Q: Which surface does this nanobody cover on its target, the anti-sigma factor antagonist from a Planctomycetaceae bacterium?

Target: MSNESRITMQNEGDVLILEIQEPRISEGLVIEALSSELEIILQDSKYKKVLLDLHQVELMSSGMLSVLVRLYRELAERNGRFALCGVRPSVQKVFQITRLDQLFRIEPDVIYGISRLNK

Starting nanobody: EVQLVESGGGLVQPGGSLRLSCAASGRTSNVINMGWYRQAPGKGRELVAGILAKDGSTGYADSVKGRFTISRDNAKNTLYLQMNSLRPEDTAVYYCAFLIPPSGRRYYDIELYWGQGTLVTVSS

A model of the two together, with the target as the first chain:
């Protein structure tokens, strides 16, 4: 448990790429663990361009929405930019129904995500 | 604190209509998203329809598109779901939910607030 990170960090220029390693984000414990890990990572205010890569995520419940909105607002508060990428069709429906796809920057993959954050 | 109370459920025949209401009270001025969810017996809770507070845009699950309409009355702080052409597979407990950041706190406590639910039964 303590040795298994659910988030992989990489930097490409000034963009922090956070890859979610959890294929099924449907239980409260998983969501809470992801939320805690993101909080620790983003305590460092130098991160102003953040790309959340969801390409490994096969299922995401509505409980994760609060975490994603928190990231969006945290980056906005820093005068930074937040984007998502790699959203599978099974997950896209949550964004489409809630219309959070009109709030978030959602790009096909990491390459487009980095480009979006650098514009 | 936020409280959500659903009403308007009941027994209806296939092809019939119902209008659900969700009265919200408390701190709702910062709501980000509002929505209707449903849970059929033995299944998980699924998202049915949503509204983004920022621009009022609406979205629907494929299973209900063209039959259900979500709307909001900001003056009454009430969320609605108009359900037309009801089918037996629409039978479920319907919940409204508001996504609201916590008052006066950093963003780590953003929560999806739920009502207690209202039962819709579609049966001949």
């Amino acid at each position: 448990m303590s040795n298994e990170s659910r988030i992989t960090m990489q930097n490409e220029g000034d963009v922090l790429i956070l890859e979610i390693q959890e294929p099924r984000i449907s239980e409260g414990l998983v969501i809470e663990a992801l939320s805690s890990e993101l909080e620790i990572i983003l305590q460092d205010s130098k991160y102003k361009k953040v790309l959340l890569d969801l390409h490994q995520v096969e299922l995401m419940s509505s409980g994760m929405l609060s975490v994603l909105v928190r990231l969006y607002r945290e980056l906005a508060e820093r005068n930074g930019r937040f984007a998502l990428c790699g959203v599978r069709p099974s997950v896209q429906k949550v964004f489409q129904i809630t219309r959070l796809d009109q709030l978030f920057r959602i790009e096909p993959d990491v390459i487009y995500g980095i480009s979006r954050l650098n514009k | 604190e936020v409280q959500l109370v659903e009403s308007g459920g009941g027994l209806v025949q296939p092809g019939g209509s119902l209008r659900l209401s969700c009265a919200a009270s408390g701190r709702t001025s910062n709501v980000i998203n509002m929505g209707w969810y449903r849970q059929a017996p033995g299944k998980g809770r699924e998202l049915v329809a949503g509204i983004l507070a920022k621009d009022g845009s609406t979205g629907y699950a494929d299973s209900v598109k063209g039959r259900f309409t979500i709307s909001r009355d900001n003056a009454k702080n009430t969320l609605y779901l108009q359900m037309n052409s009801l089918r037996p597979e629409d039978t479920a407990v319907y919940y409204c939910a508001f996504l609201i950041p916590p008052s006066g706190r950093r963003y780590y406590d953003i929560e999806l607030y739920w009502g207690q639910g209202t039962l819709v039964t579609v049966s001949s």

A: It covers a mostly helical face, where the target's hydrophobic L65, V69 and I97 lie among polar S62, S66 and T98 and charged K93, R70, R73 and R99. The binder's CDR3 spans the helix from target S62 to E74, while binder N33, L47 and L52 meet target T98, I97 and R99, respectively. All structures and outcomes here are computed predictions, and real binding may differ.

Q: With this nanobody as the parent sequence, what does I51->S/G59->V/P101->V do?

A: Predicted binding is greatly reduced, and the design has no reliable placement. In CDR2, I51 grazed target T98 and G59 grazed target Q96, I97 and R99, while P101 in CDR3 rested on target R73. Serine may weaken the binder's core, or valine may crowd the glycine site, but the effects cannot be separated.

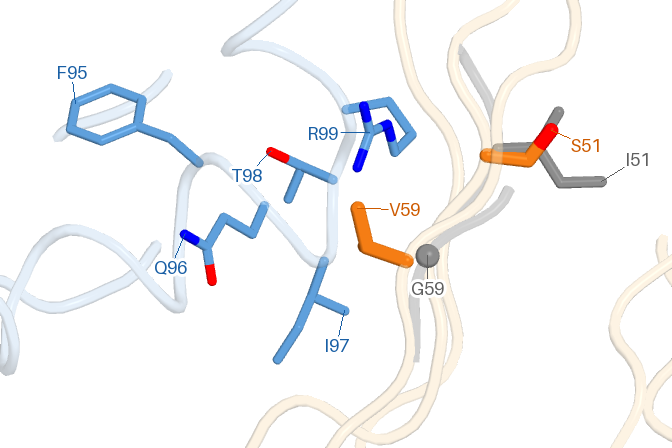
G59->V and I51->S are overlaid on the parent pose near target F95 to R99, with old side chains gray, new ones orange and target residues blue. The close-ups each come from a single predicted structure, whose polar contacts are dashed; the text goes by what most predictions agree on, which may be fewer bonds.

Q: What about G50->N/S57->P, both in CDR2?

A: This pair sharply reduces predicted binding. Binder G50 lay at the edge of target I97, and S57 brushed target R99 and Q102. No convincing complex forms, perhaps because asparagine needs more room or proline strains the loop.

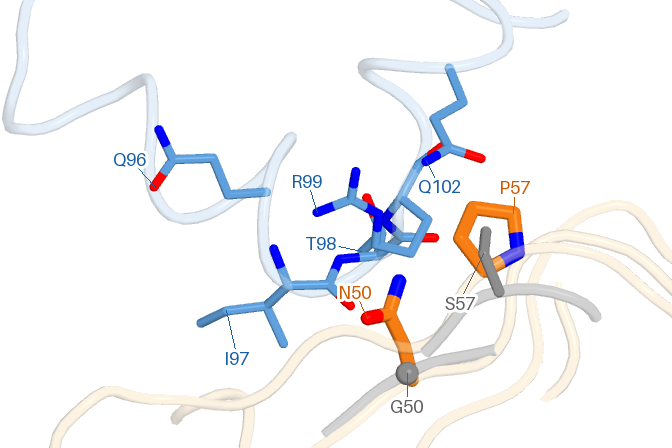
S57->P and G50->N are overlaid on the parent pose near target I97, R99 and Q102.

Q: How does N33->S/I110->Q fare?

A: Predicted binding is reduced. In CDR1, serine keeps the hydrogen bond to the backbone of target T98 but loses the packing. In CDR3, I110 lay against target S66, V69 and R70, whereas glutamine finds no lasting partner, although binder E111 now meets target S66. Lost nonpolar packing is a plausible cause.

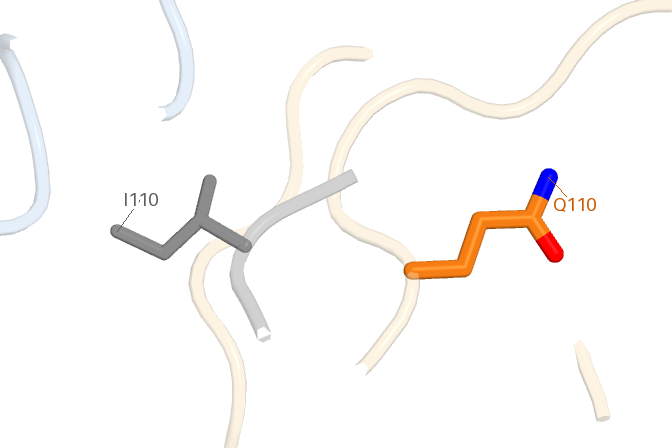
I110->Q is shown with the parent overlaid on the new pose and no target residue close enough to draw.

Q: And L52->R/P101->I?

A: Expected binding is greatly reduced, with no dependable pose. Binder L52 sat against target R99, and P101 against target R73. The new arginine could be repelled by target R99, while replacing proline could loosen CDR3.

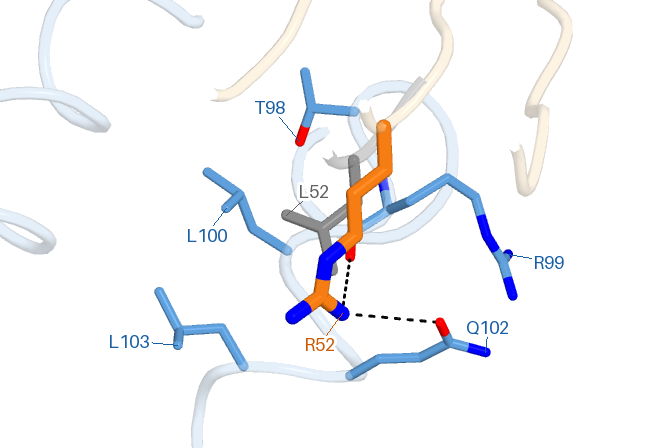
L52->R is shown near target T98, R99 and Q102.

Q: What happens with L99->W/G104->S/R105->S in CDR3?

A: Predicted binding is much reduced, and the binder cannot be placed with confidence. Of these residues, only L99 made steady contact, with target L65, S66 and V69. Tryptophan may be too large there, though the other mutations could also alter the loop.

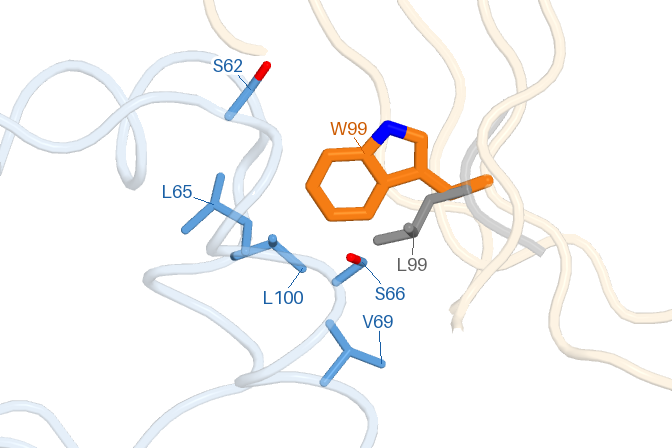
L99->W is shown beside target L65, S66 and V69.

Q: What does R105->S/E111->Y give?

A: Predicted binding is improved, and this design becomes the parent sequence. Binder position 105 has no steady contact before or after. Binder E111 only grazed target S66, but tyrosine lies against target S66, V69 and R70, taking over from binder I110. Its ring probably suits the valine and the arginine's nonpolar stem, although neither mutation appears alone.

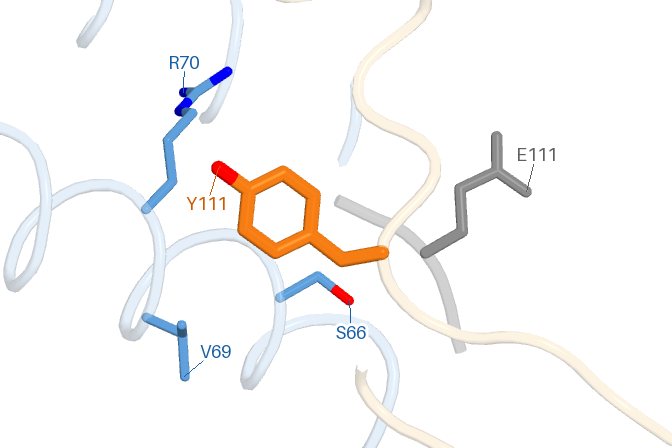
E111->Y is shown with target S66, V69 and R70.

Q: How about T58->A/R106->P?

A: The pair reduces predicted binding. Position 58 in CDR2 skims target R99 either way. In CDR3, proline loses the light contact of R106 with target R70, and Y111 slips off target V69, suggesting a change in loop shape.

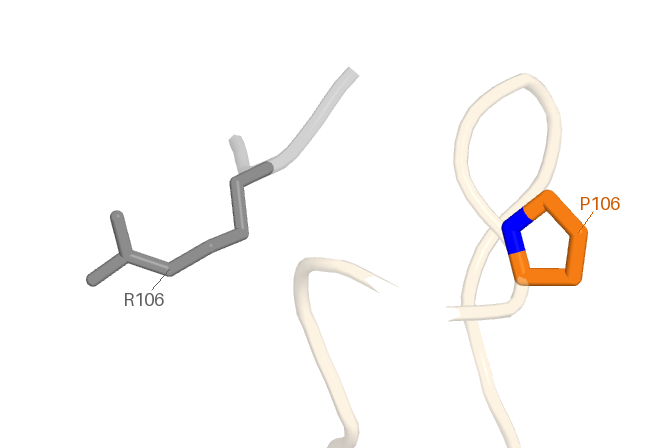
R106->P is shown with the parent overlaid on the new pose and no target residue within drawing range.

Q: And T58->A/Y107->P/L112->F?

A: Modelled binding is improved, making this the parent sequence. Binder A58 still only skims target R99. In CDR3, Y107 had no lasting contact, but P107 rests on target E77 and its backbone hydrogen-bonds to target R73. Where binder L112 merely brushed the helix, F112 sits against target S62, L65 and S66.

Binder Y108 also gains packing with target R70 and R73, and L47 with target V94. In exchange, binder Y37 loses its hydrogen bond to target S62, and Y111 leaves target S66 and V69. Proline may brace the loop while phenylalanine fills spare room, but neither can be credited alone.

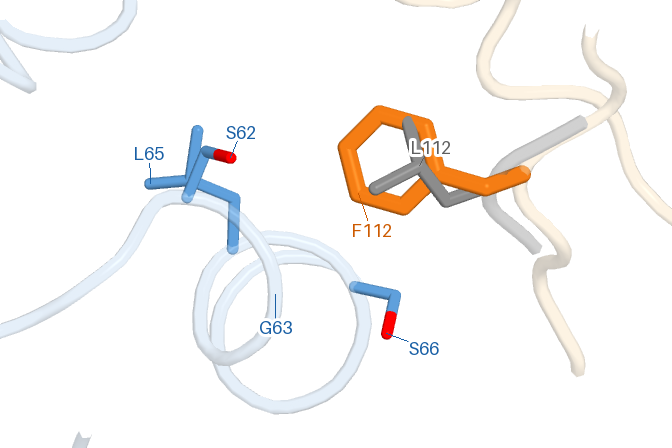
L112->F is shown with target S62, G63, L65 and S66.

Q: What comes of L99->F/R106->P/F112->L?

A: Predicted binding is severely reduced, and no credible pose emerges. In the parent, binder L99 and F112 both met target S66, and R106 formed a salt bridge with target E39, despite lying near the positive target R70. Proline removes that charge, and moving the ring from 112 to 99 may fit the helix poorly.

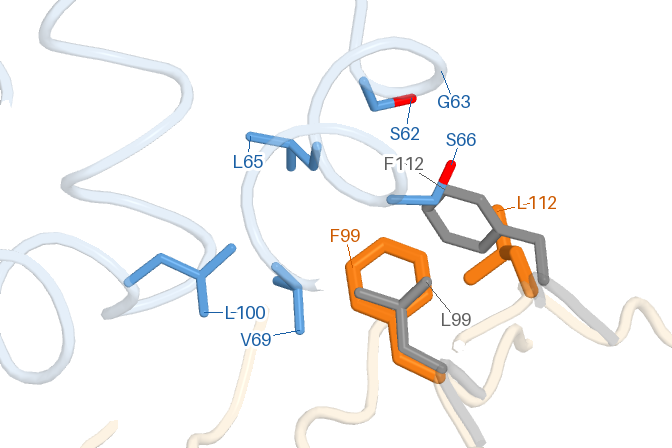
L99->F and F112->L are shown near target S62, L65, S66 and V69.

Q: What about G59->I/R106->Y/Y108->E?

A: Computed binding is greatly reduced, leaving no trustworthy complex. Binder Y108 lay across target R70, R73, E74 and E77, so glutamate there may be repelled by the two acidic residues. The design also removes the salt-bridging R106 and adds bulk at G59, beside target I97.

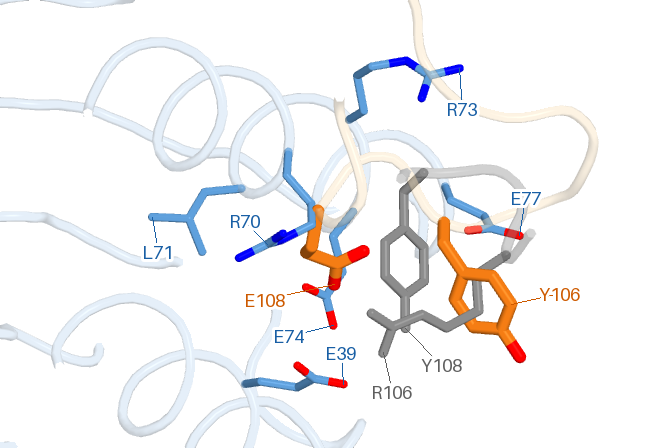
Y108->E and R106->Y are overlaid on the parent pose near target E39, R70, R73, E74 and E77.

Q: How does S57->E/P101->E/R106->H compare?

A: Predicted binding is reduced, despite new contacts. Binder positions 57 and 101 only brushed the target before; now E57 rests on target R99 and E101 forms a salt bridge with target R73. However, H106 loses the bridge to target E39, P107 its hydrogen bond to target R73, and Y108 its packing on target R73 and E74. These losses seem to outweigh the gains.

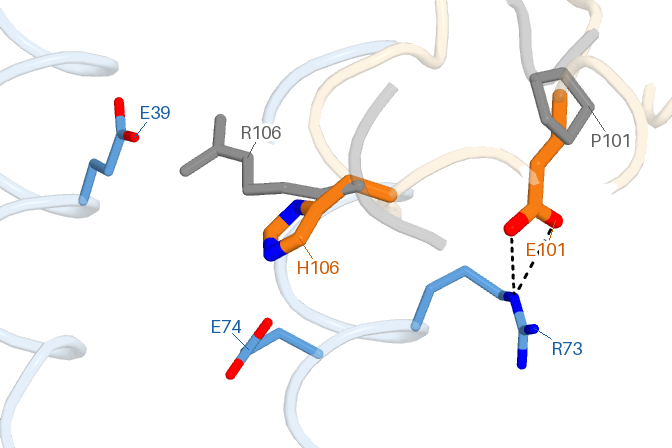
R106->H and P101->E are shown with target E39, R73 and E74.

Q: And G50->R/L52->R in CDR2?

A: Together they greatly reduce predicted binding, and no reliable pose remains. Binder G50 shared a backbone-to-backbone hydrogen bond with target I97, and L52 lay against target R99 and Q102. The arginines may block that close approach and repel target R99.

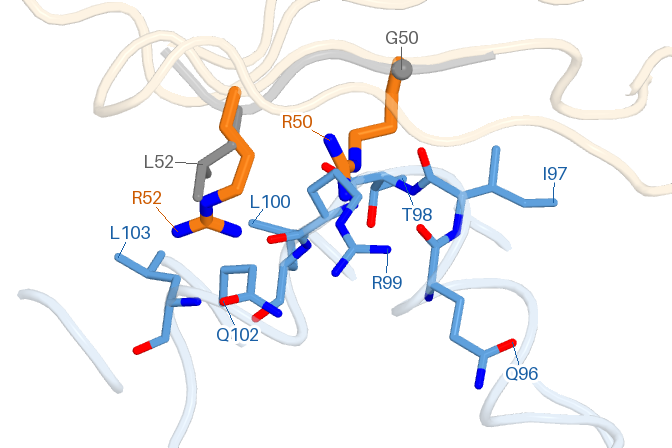
L52->R and G50->R are overlaid on the parent pose near target I97, R99 and Q102.

Q: What does A58->G/R106->S do?

A: Predicted binding is strongly reduced, and the pose shifts. Binder position 58 still skims target R99, but S106 only grazes target R70, with no bridge to target E39. Binder L47, L52 and P107 lose their contacts with target V94, Q102 and R73, respectively. The missing charge, a more flexible CDR2, or both could be responsible.

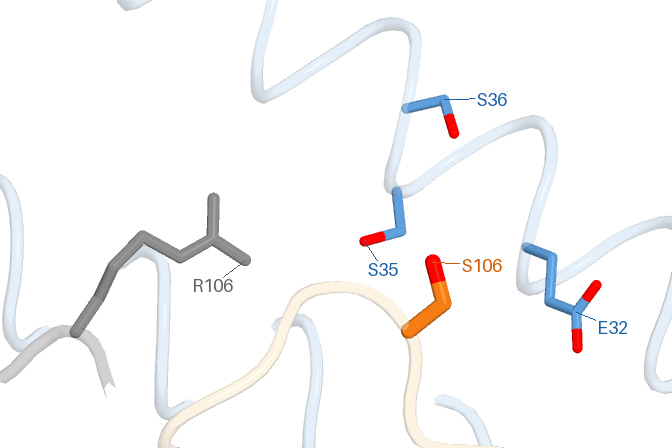
R106->S is shown near target E32, S35 and S36, with the parent overlaid on the new pose.

Q: What happens with N33->L/G59->L/Y108->D?

A: Expected binding is reduced, and the binder docks differently. Its L33 touches target T98 without asparagine's hydrogen bond. Binder position 59 moves from beside target I97 onto target V69, L100 and L103, while D108 leaves the charged patch that tyrosine covered and meets the target's own L59. This rearrangement obscures each mutation's role.

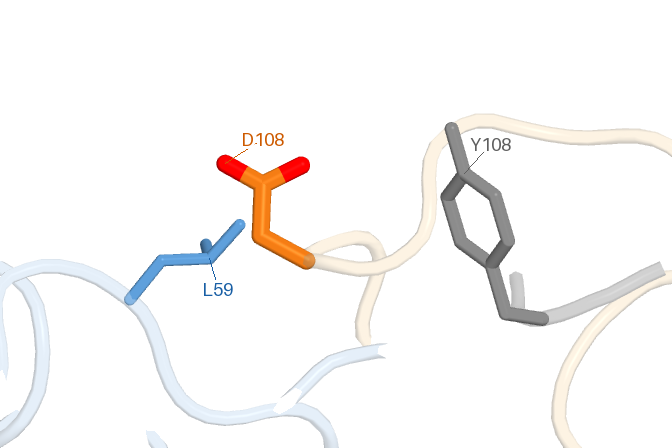
Y108->D is shown beside target L59, with the parent overlaid on the new pose.

Q: And P101->Y/G104->S in CDR3?

A: This design has reduced predicted binding. Tyrosine presses on target R73, which proline only grazed, and serine adds a light touch there. Binder Y37 regains its hydrogen bond to target S62, but P107 loses its bond to target R73 and L52 leaves target Q102. Crowding around that arginine may disturb the loop's fit.

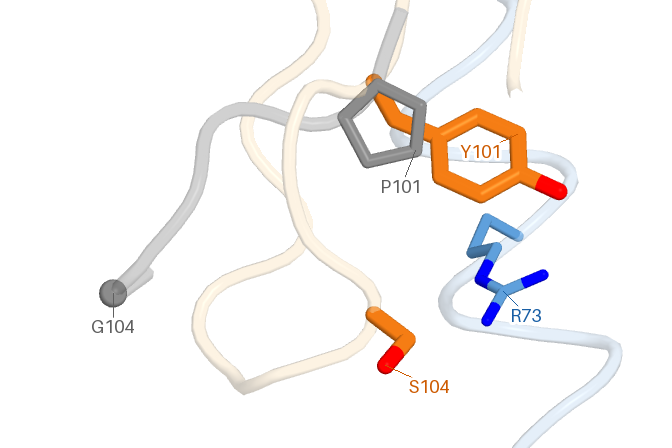
P101->Y and G104->S are shown with target R73.

Q: Which design is best overall?

A: The one carrying T58->A/R105->S/Y107->P/E111->Y/L112->F, whose predicted binding is greatly improved over the start, with a confidently modelled interface.

Its sequence: EVQLVESGGGLVQPGGSLRLSCAASGRTSNVINMGWYRQAPGKGRELVAGILAKDGSAGYADSVKGRFTISRDNAKNTLYLQMNSLRPEDTAVYYCAFLIPPSGSRPYDIYFYWGQGTLVTVSS

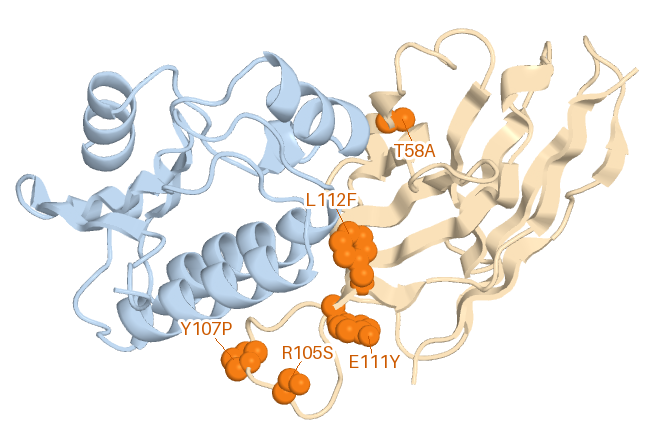
The whole complex shows the target in pale blue and the binder in pale orange, with side chains that differ from the start as orange spheres.

Q: What does this target want from a binder?

A: The predictions favor nonpolar and aromatic CDR3 side chains along the target helix: F112 at target S62 and L65, L99 at target S66, I110 at target V69 and R70, and Y108 across target R70, R73, E74 and E77. They also favor backbone hydrogen bonds from binder P107 and Y108 to target R73, and a positive R106 facing target E39.

Elsewhere, they favor keeping the binder's hydrophobic I32 on target V69, L47 on target V94 and I97, and L52 on target R99. Polar anchors join binder N33 to the backbone of target T98, G50 to the backbone of target I97, and D62 to target K93.

Because the mutations come in groups, what to avoid is less certain. The predictions disfavor designs that enlarge binder G50 or G59, put arginine at 52 or an aromatic ring at 99, make 108 acidic, or replace P101 or R106.